The target is a phosphopantetheine-binding protein from Actinomycetes.

Target sequence: MHEEVRAVLRTVPKLAGVVDTLPVDADLWAAGMDSLTSVHVMVRLEDHFDLQFSEDALTRDTFGSIQAIAAAVSAVVASREGVTR

Starting antibody Fv, numbered sequentially along each chain: VH: QVQLKESGPGLVAPSQSLSITCTVSGFSLTTHTINWVRQPPGKGLEWLGMIDFEGETDYNSALKSRLSISKDNSKSQVFLKMNSLHTDDTARYYCARLTNSFAFYWGQGTTLTVSS VL: DIQMTQSPASLSASVGETVTITCRASGNIDKYLAWYQQKQGKSPQLLVYYASSRADGVPSRFSGSGSGTQYSLKINSLQPEDFGSYYCQHSLVYPLTFGGGTKLEIK

Here is the predicted structure of the unmutated complex.
């Protein structure tokens, strides 16, 4: 999951120069994330994983790190699969 | 239900200052960015600036020296202030929420007339 | 800053015709482009986002297309309620600039 998220972040111009060397828990906002970039990231994640985030997912915490993003993606994927149980 | 409503003074003399309030409901200012746009009568849309969910701001460079955007998250209010008004500042002023779709959800707008 | 060049500035057409409005960005905006309709006296309303996705409730006669620096809004089978002004806007980086607008009038 983390490496798929890193691949998505690599496509975002403002983050592309740093994401390959960032630890998964590093602060993305310190590394160049901002509110507009987080919306770009959200849309690219939705396309890549074929999912939809809720409106309230657009927070600093959700996009705080590769690890935080991966957790948010996994939670949405799990809720779709949880319906089949 | 998402709503944005602008309120302002309507009529202001040149050289004075403008203060417009955007009151929002149906969403939180701690999770959404608010943008300001104006439209002079019969003319196009001009982006003025924004305040994001963290409180960081950015401004139209041509107007930056005269603009200030702030907010009060607990009151669900965003404030646009503009100093040293000219008659060219006559316009309809909008606040808008940036959505997950990279598009604006617009308020109704409020008209400012700058005239003696 | 990215500048948006919108054309035509005005357009007259008859009901039932098909019209196309274009926007050109001064740099690549990666489909981060929206189209708005503004009827006289009203605030802008979203028609299309991310270059080609229609907003909820927008009739299928509206379609957006494009990539890179060149984008279009097409209105098939023009209806009386479609007259008004149309604006494009990019959302790649601040400032989030608009095209100059297109005034669509019914003949």

All structures and binding outcomes here are predictions, with no measurements behind them.

## Round 1: heavy 102

Q: Heavy F102 packs against target V39, H40 and V43. What does F102→W do?

A: Predicted affinity is far lower, so the starting design remains the template for the next swap. W102 cannot be placed reliably; its larger ring may not fit against this helix.

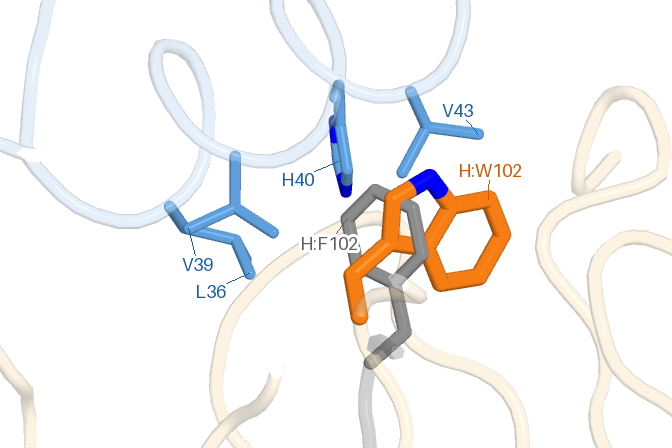
Heavy F102→W, with the old side chain gray, the new one orange, and target L36, V39, H40 and V43 blue. Dashes in these pictures mark polar contacts in a single prediction; the description keeps to bonds found in a majority of the models.

## Round 2: heavy 54

Q: Heavy E54 lies against target R60 and forms a salt bridge with it. How does E54→M fare?

A: It comes out ahead in the prediction and becomes the template. M54 packs against target W29 and R60, while heavy F53 leaves W29 and heavy N100 leaves target M42. Covering the tryptophan with a flexible, nonpolar chain probably outweighs the lost salt bridge.

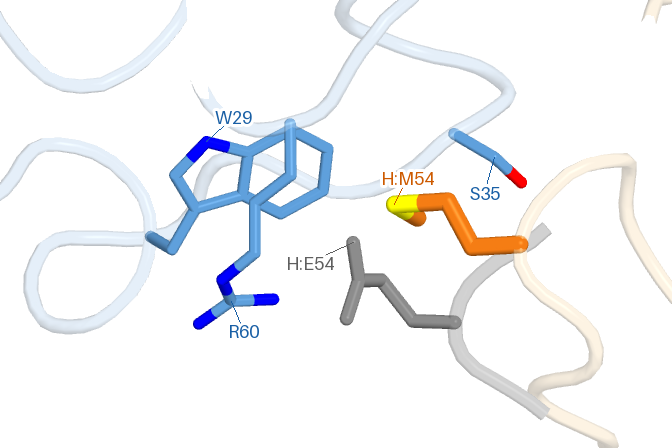
Heavy E54→M beside target W29, S35 and R60.

## Round 3: heavy 30

Q: Heavy T30 has no lasting contact with the target. What follows from T30→L?

A: Predicted affinity is about the same, and the template stays. Leucine finds no consistent partner either, which likely explains the result.

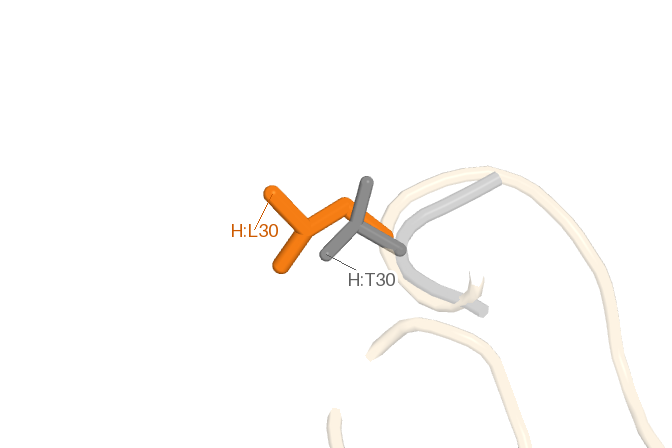
Heavy T30→L, with no target residue near enough to draw.

## Round 4: light 93 and 94

Q: Light V93 grazes target K14 and L36, and light Y94 rests on L36. What happens with V93→W and Y94→S together?

A: The calculation strongly favors the pair, and both enter the template. W93 packs against target P13 and K14, while S94 still meets L36.

The binder also shifts. Heavy T30 now touches and hydrogen-bonds to target E55, which heavy T31 leaves, and heavy M50 replaces heavy D52 and F53 in packing against target S35. A broad ring plausibly suits proline and lysine's hydrocarbon stem, and the small serine may permit the shift, but neither swap can be credited alone.

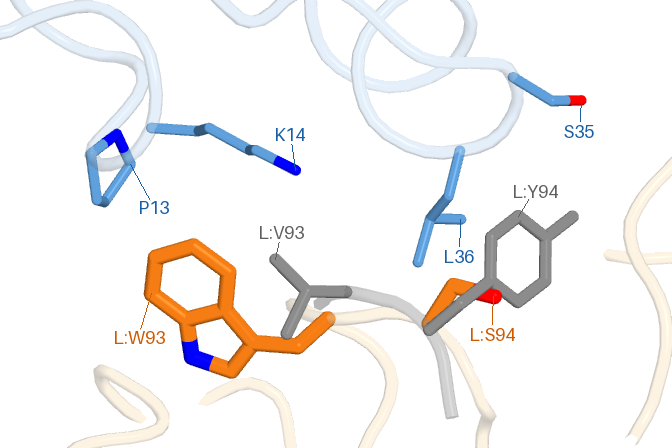
Light V93→W and Y94→S with target P13, K14, S35 and L36.

## Round 5: heavy 31

Q: Heavy T31 now sits against target L58. What is the effect of T31→R?

A: Predicted affinity is higher, and R31 is carried forward. It forms a salt bridge with target E46, packs against target Q52 and hydrogen-bonds to the backbone of target F53. Arginine's reach and branched, charged tip probably let it link helix and loop. Elsewhere, light L92 gains target H40 and heavy M54 loses target R60.

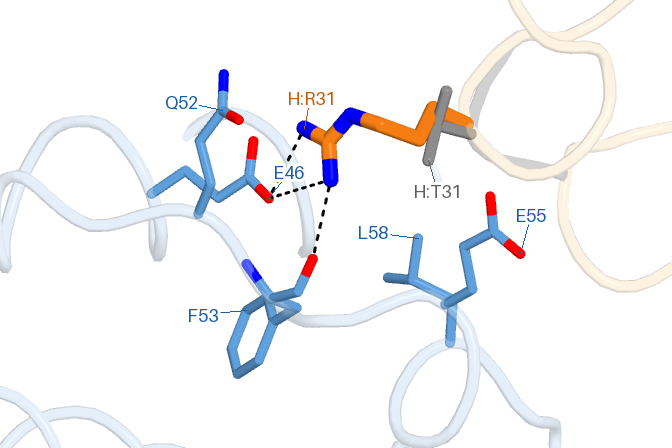
Heavy T31→R among target E46, Q52, F53, E55 and L58.

## Round 6: heavy 98

Q: Heavy L98 only brushes target L36 and V39. How does L98→I compare?

A: The two are roughly level in the prediction, so the template keeps L98. Isoleucine brushes the same residues. Some neighboring contacts rearrange, but branching seems to matter little at so slight a contact.

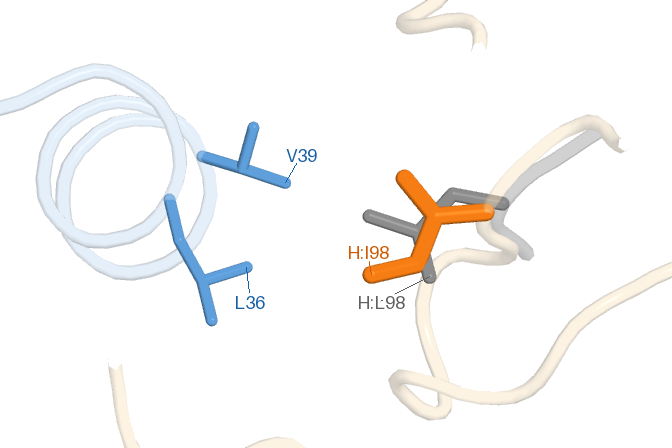
Heavy L98→I near target L36 and V39.

## Round 7: heavy 53

Q: Heavy F53 nestles among target V39, M42, L58 and F63. What comes of adding a hydroxyl through F53→Y?

A: The swap is computed to be unfavorable and is dropped. Y53 keeps those contacts and hydrogen-bonds to the side chain and backbone of target S38, but heavy E56 loses its salt bridge to target R60. The new bonds may not repay that loss and the cost of taking a hydroxyl out of water.

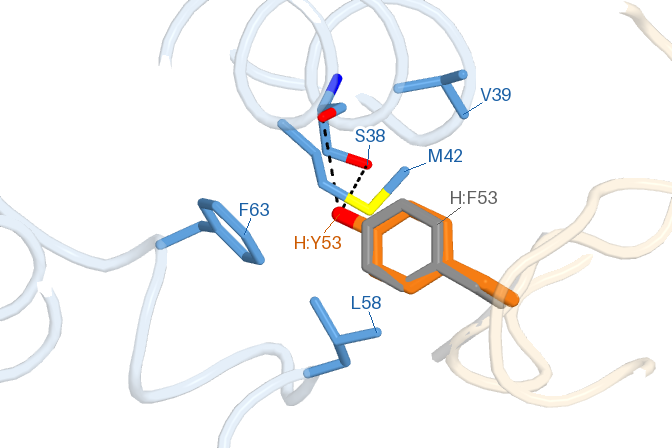
Heavy F53→Y with target S38, V39, M42, L58 and F63.

## Round 8: light 32

Q: Light Y32 leans on target H40 and hydrogen-bonds to target R44. Where does Y32→K land?

A: It comes out behind in the prediction, and Y32 stays. Lysine still meets H40 but puts a positive charge near R44, likely exchanging a hydrogen bond for repulsion. Light W93 also loses target P13.

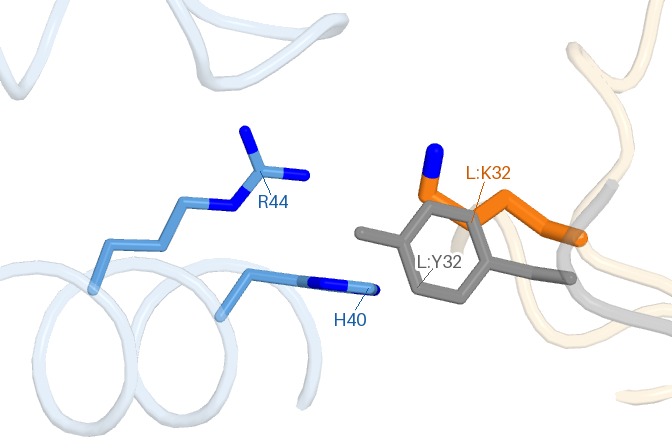
Light Y32→K beside target H40 and R44.

## Round 9: heavy 33 and 56

Q: Heavy T33 skims target V39, and heavy E56 forms a salt bridge with target R60. What do T33→W and E56→P do together?

A: They are heavily disfavored by the calculation, and neither is kept. W33 packs against target L36 and V39, but P56 only grazes target S35 and the salt bridge disappears. The lost charge pair, proline's backbone constraint or tryptophan's bulk could each be responsible.

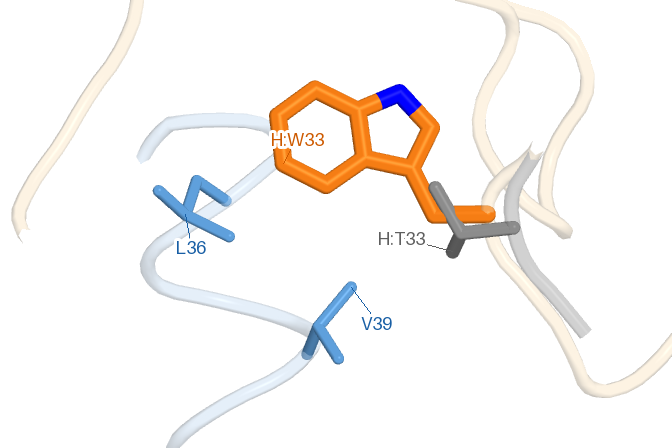
Heavy T33→W with target L36 and V39.

## Round 10: heavy 53

Q: The ring of heavy F53 contacts target V39, M42, L58 and F63. What about F53→V?

A: Predicted affinity is much lower, leaving the template unchanged. Of those partners, valine reaches only L58, so it probably underfills the hydrophobic patch. Heavy D58 also comes close to the like-charged target D34.

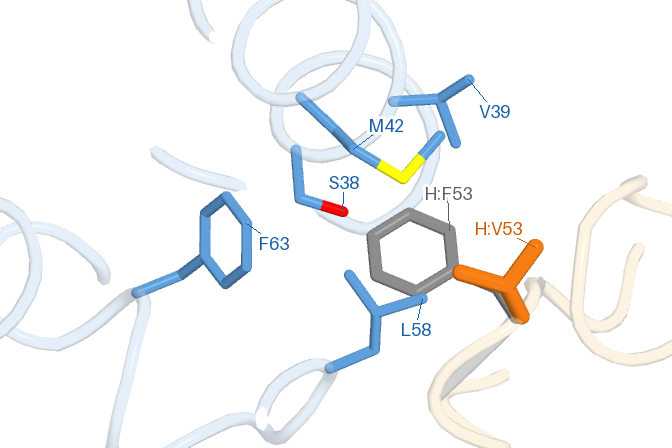
Heavy F53→V among target S38, V39, M42, L58 and F63.

## Round 11: heavy 31 and 52

Q: Heavy R31 engages target E46, Q52 and F53, while heavy D52 hydrogen-bonds to target S35. How do R31→E and D52→E fare together?

A: The pair is computed to be unfavorable and is set aside. E31 lies against target E55 and L58, placing two negative charges close together. E52 packs against target S35 and V39 and hydrogen-bonds to target S38. The charge reversal is a plausible cause, though the two swaps' effects cannot be separated.

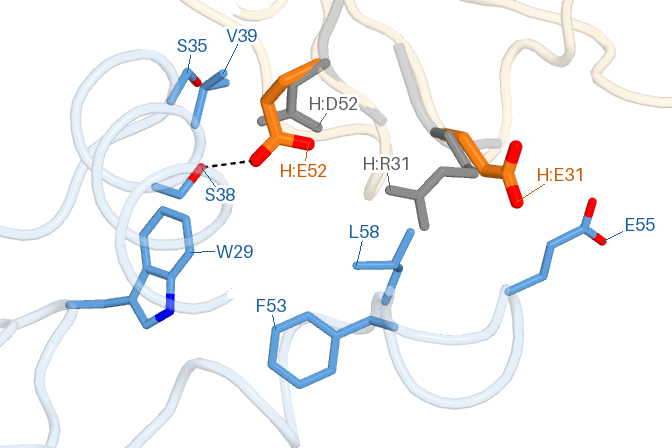
Heavy R31→E and D52→E with target S35, S38, V39, E55 and L58.

## Round 12: heavy 102

Q: Heavy F102 covers target V39, H40 and V43. What results from F102→V?

A: This swap falls far behind in the prediction, so F102 remains. Valine retains only H40. Since tryptophan also fares badly, the site appears to suit a side chain of about phenylalanine's size.

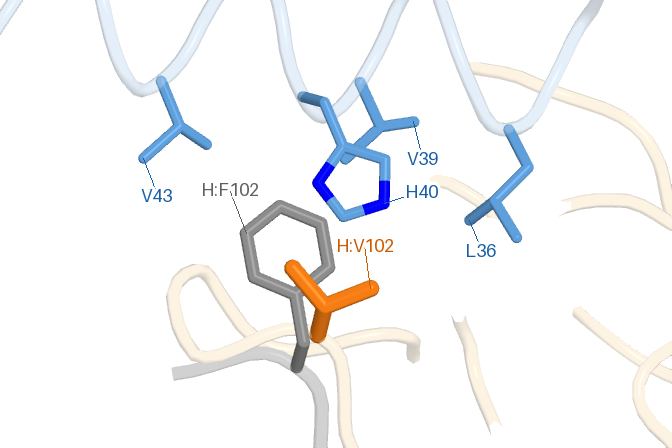
Heavy F102→V beside target L36, V39, H40 and V43.

## Round 13: heavy 54

Q: Heavy M54 now touches target W29, T59 and F63. How does M54→Y compare?

A: The calculation disfavors it, and the template keeps methionine. Tyrosine holds the same partners, adds target L58 and R60, and hydrogen-bonds to target S38. These contacts do not explain the result; methionine may simply fit with less strain.

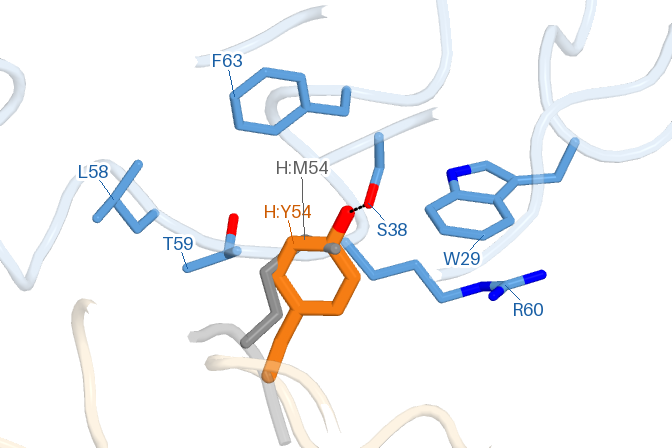
Heavy M54→Y with target W29, S38, L58, T59, R60 and F63.

## Round 14: heavy 31

Q: Heavy R31 links target E46, Q52 and the backbone of target F53. What does R31→K do?

A: Predicted affinity is lower, so arginine stays. Lysine loses those partners and settles against target E55 and L58. Positive charge alone seems insufficient without arginine's length and spread of hydrogen-bond donors.

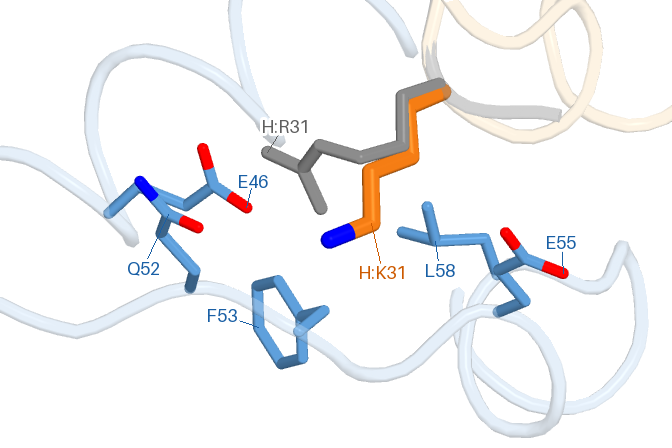
Heavy R31→K near target E46, Q52, F53, E55 and L58.

## Round 15: heavy 31

Q: With heavy R31 contacting target E46, Q52 and F53, what is the effect of R31→S?

A: It is computed to be highly unfavorable and is not adopted. Serine merely grazes target E55 and L58. It is probably too short either to reach arginine's partners or to pack as lysine does.

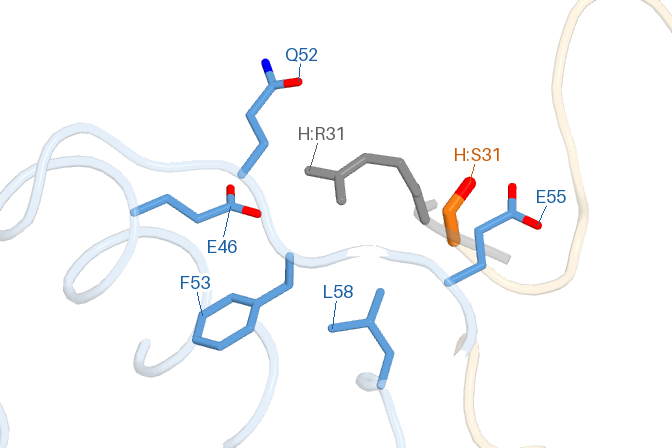
Heavy R31→S with target E46, Q52, F53, E55 and L58.

## What the predictions favor

The best design is the template from round 5, carrying heavy T31→R and E54→M with light V93→W and Y94→S. Its predicted affinity is far higher than the starting design's, and its interface is modelled with confidence.

Final sequence: VH: QVQLKESGPGLVAPSQSLSITCTVSGFSLTRHTINWVRQPPGKGLEWLGMIDFMGETDYNSALKSRLSISKDNSKSQVFLKMNSLHTDDTARYYCARLTNSFAFYWGQGTTLTVSS VL: DIQMTQSPASLSASVGETVTITCRASGNIDKYLAWYQQKQGKSPQLLVYYASSRADGVPSRFSGSGSGTQYSLKINSLQPEDFGSYYCQHSLWSPLTFGGGTKLEIK

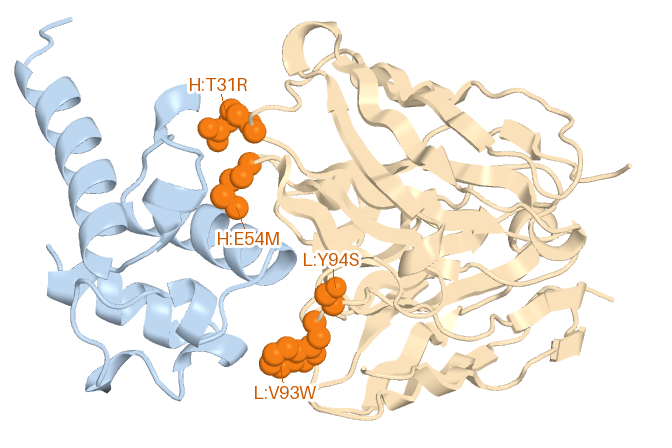
The final complex, with the target pale blue, the binder pale orange and the changed side chains as orange spheres.

The predictions favor closely fitted nonpolar side chains: phenylalanine at heavy 53 against target V39, M42, L58 and F63, phenylalanine at heavy 102 against target V39, H40 and V43, and methionine at heavy 54 by target W29. Light W93 and S94 are favored as a pair over target P13, K14 and L36.

Around these, they favor arginine at heavy 31 to reach target E46 and the nearby loop, and tyrosine at light 32 for target H40 and R44. The salt bridge from heavy E56 to target R60 may also be worth preserving.

They argue against shrinking or enlarging either phenylalanine, putting tyrosine at heavy 54, replacing heavy R31 even with lysine, and placing like charges near target R44 or, less certainly, target E55. Extra contacts alone do not ensure higher predicted affinity.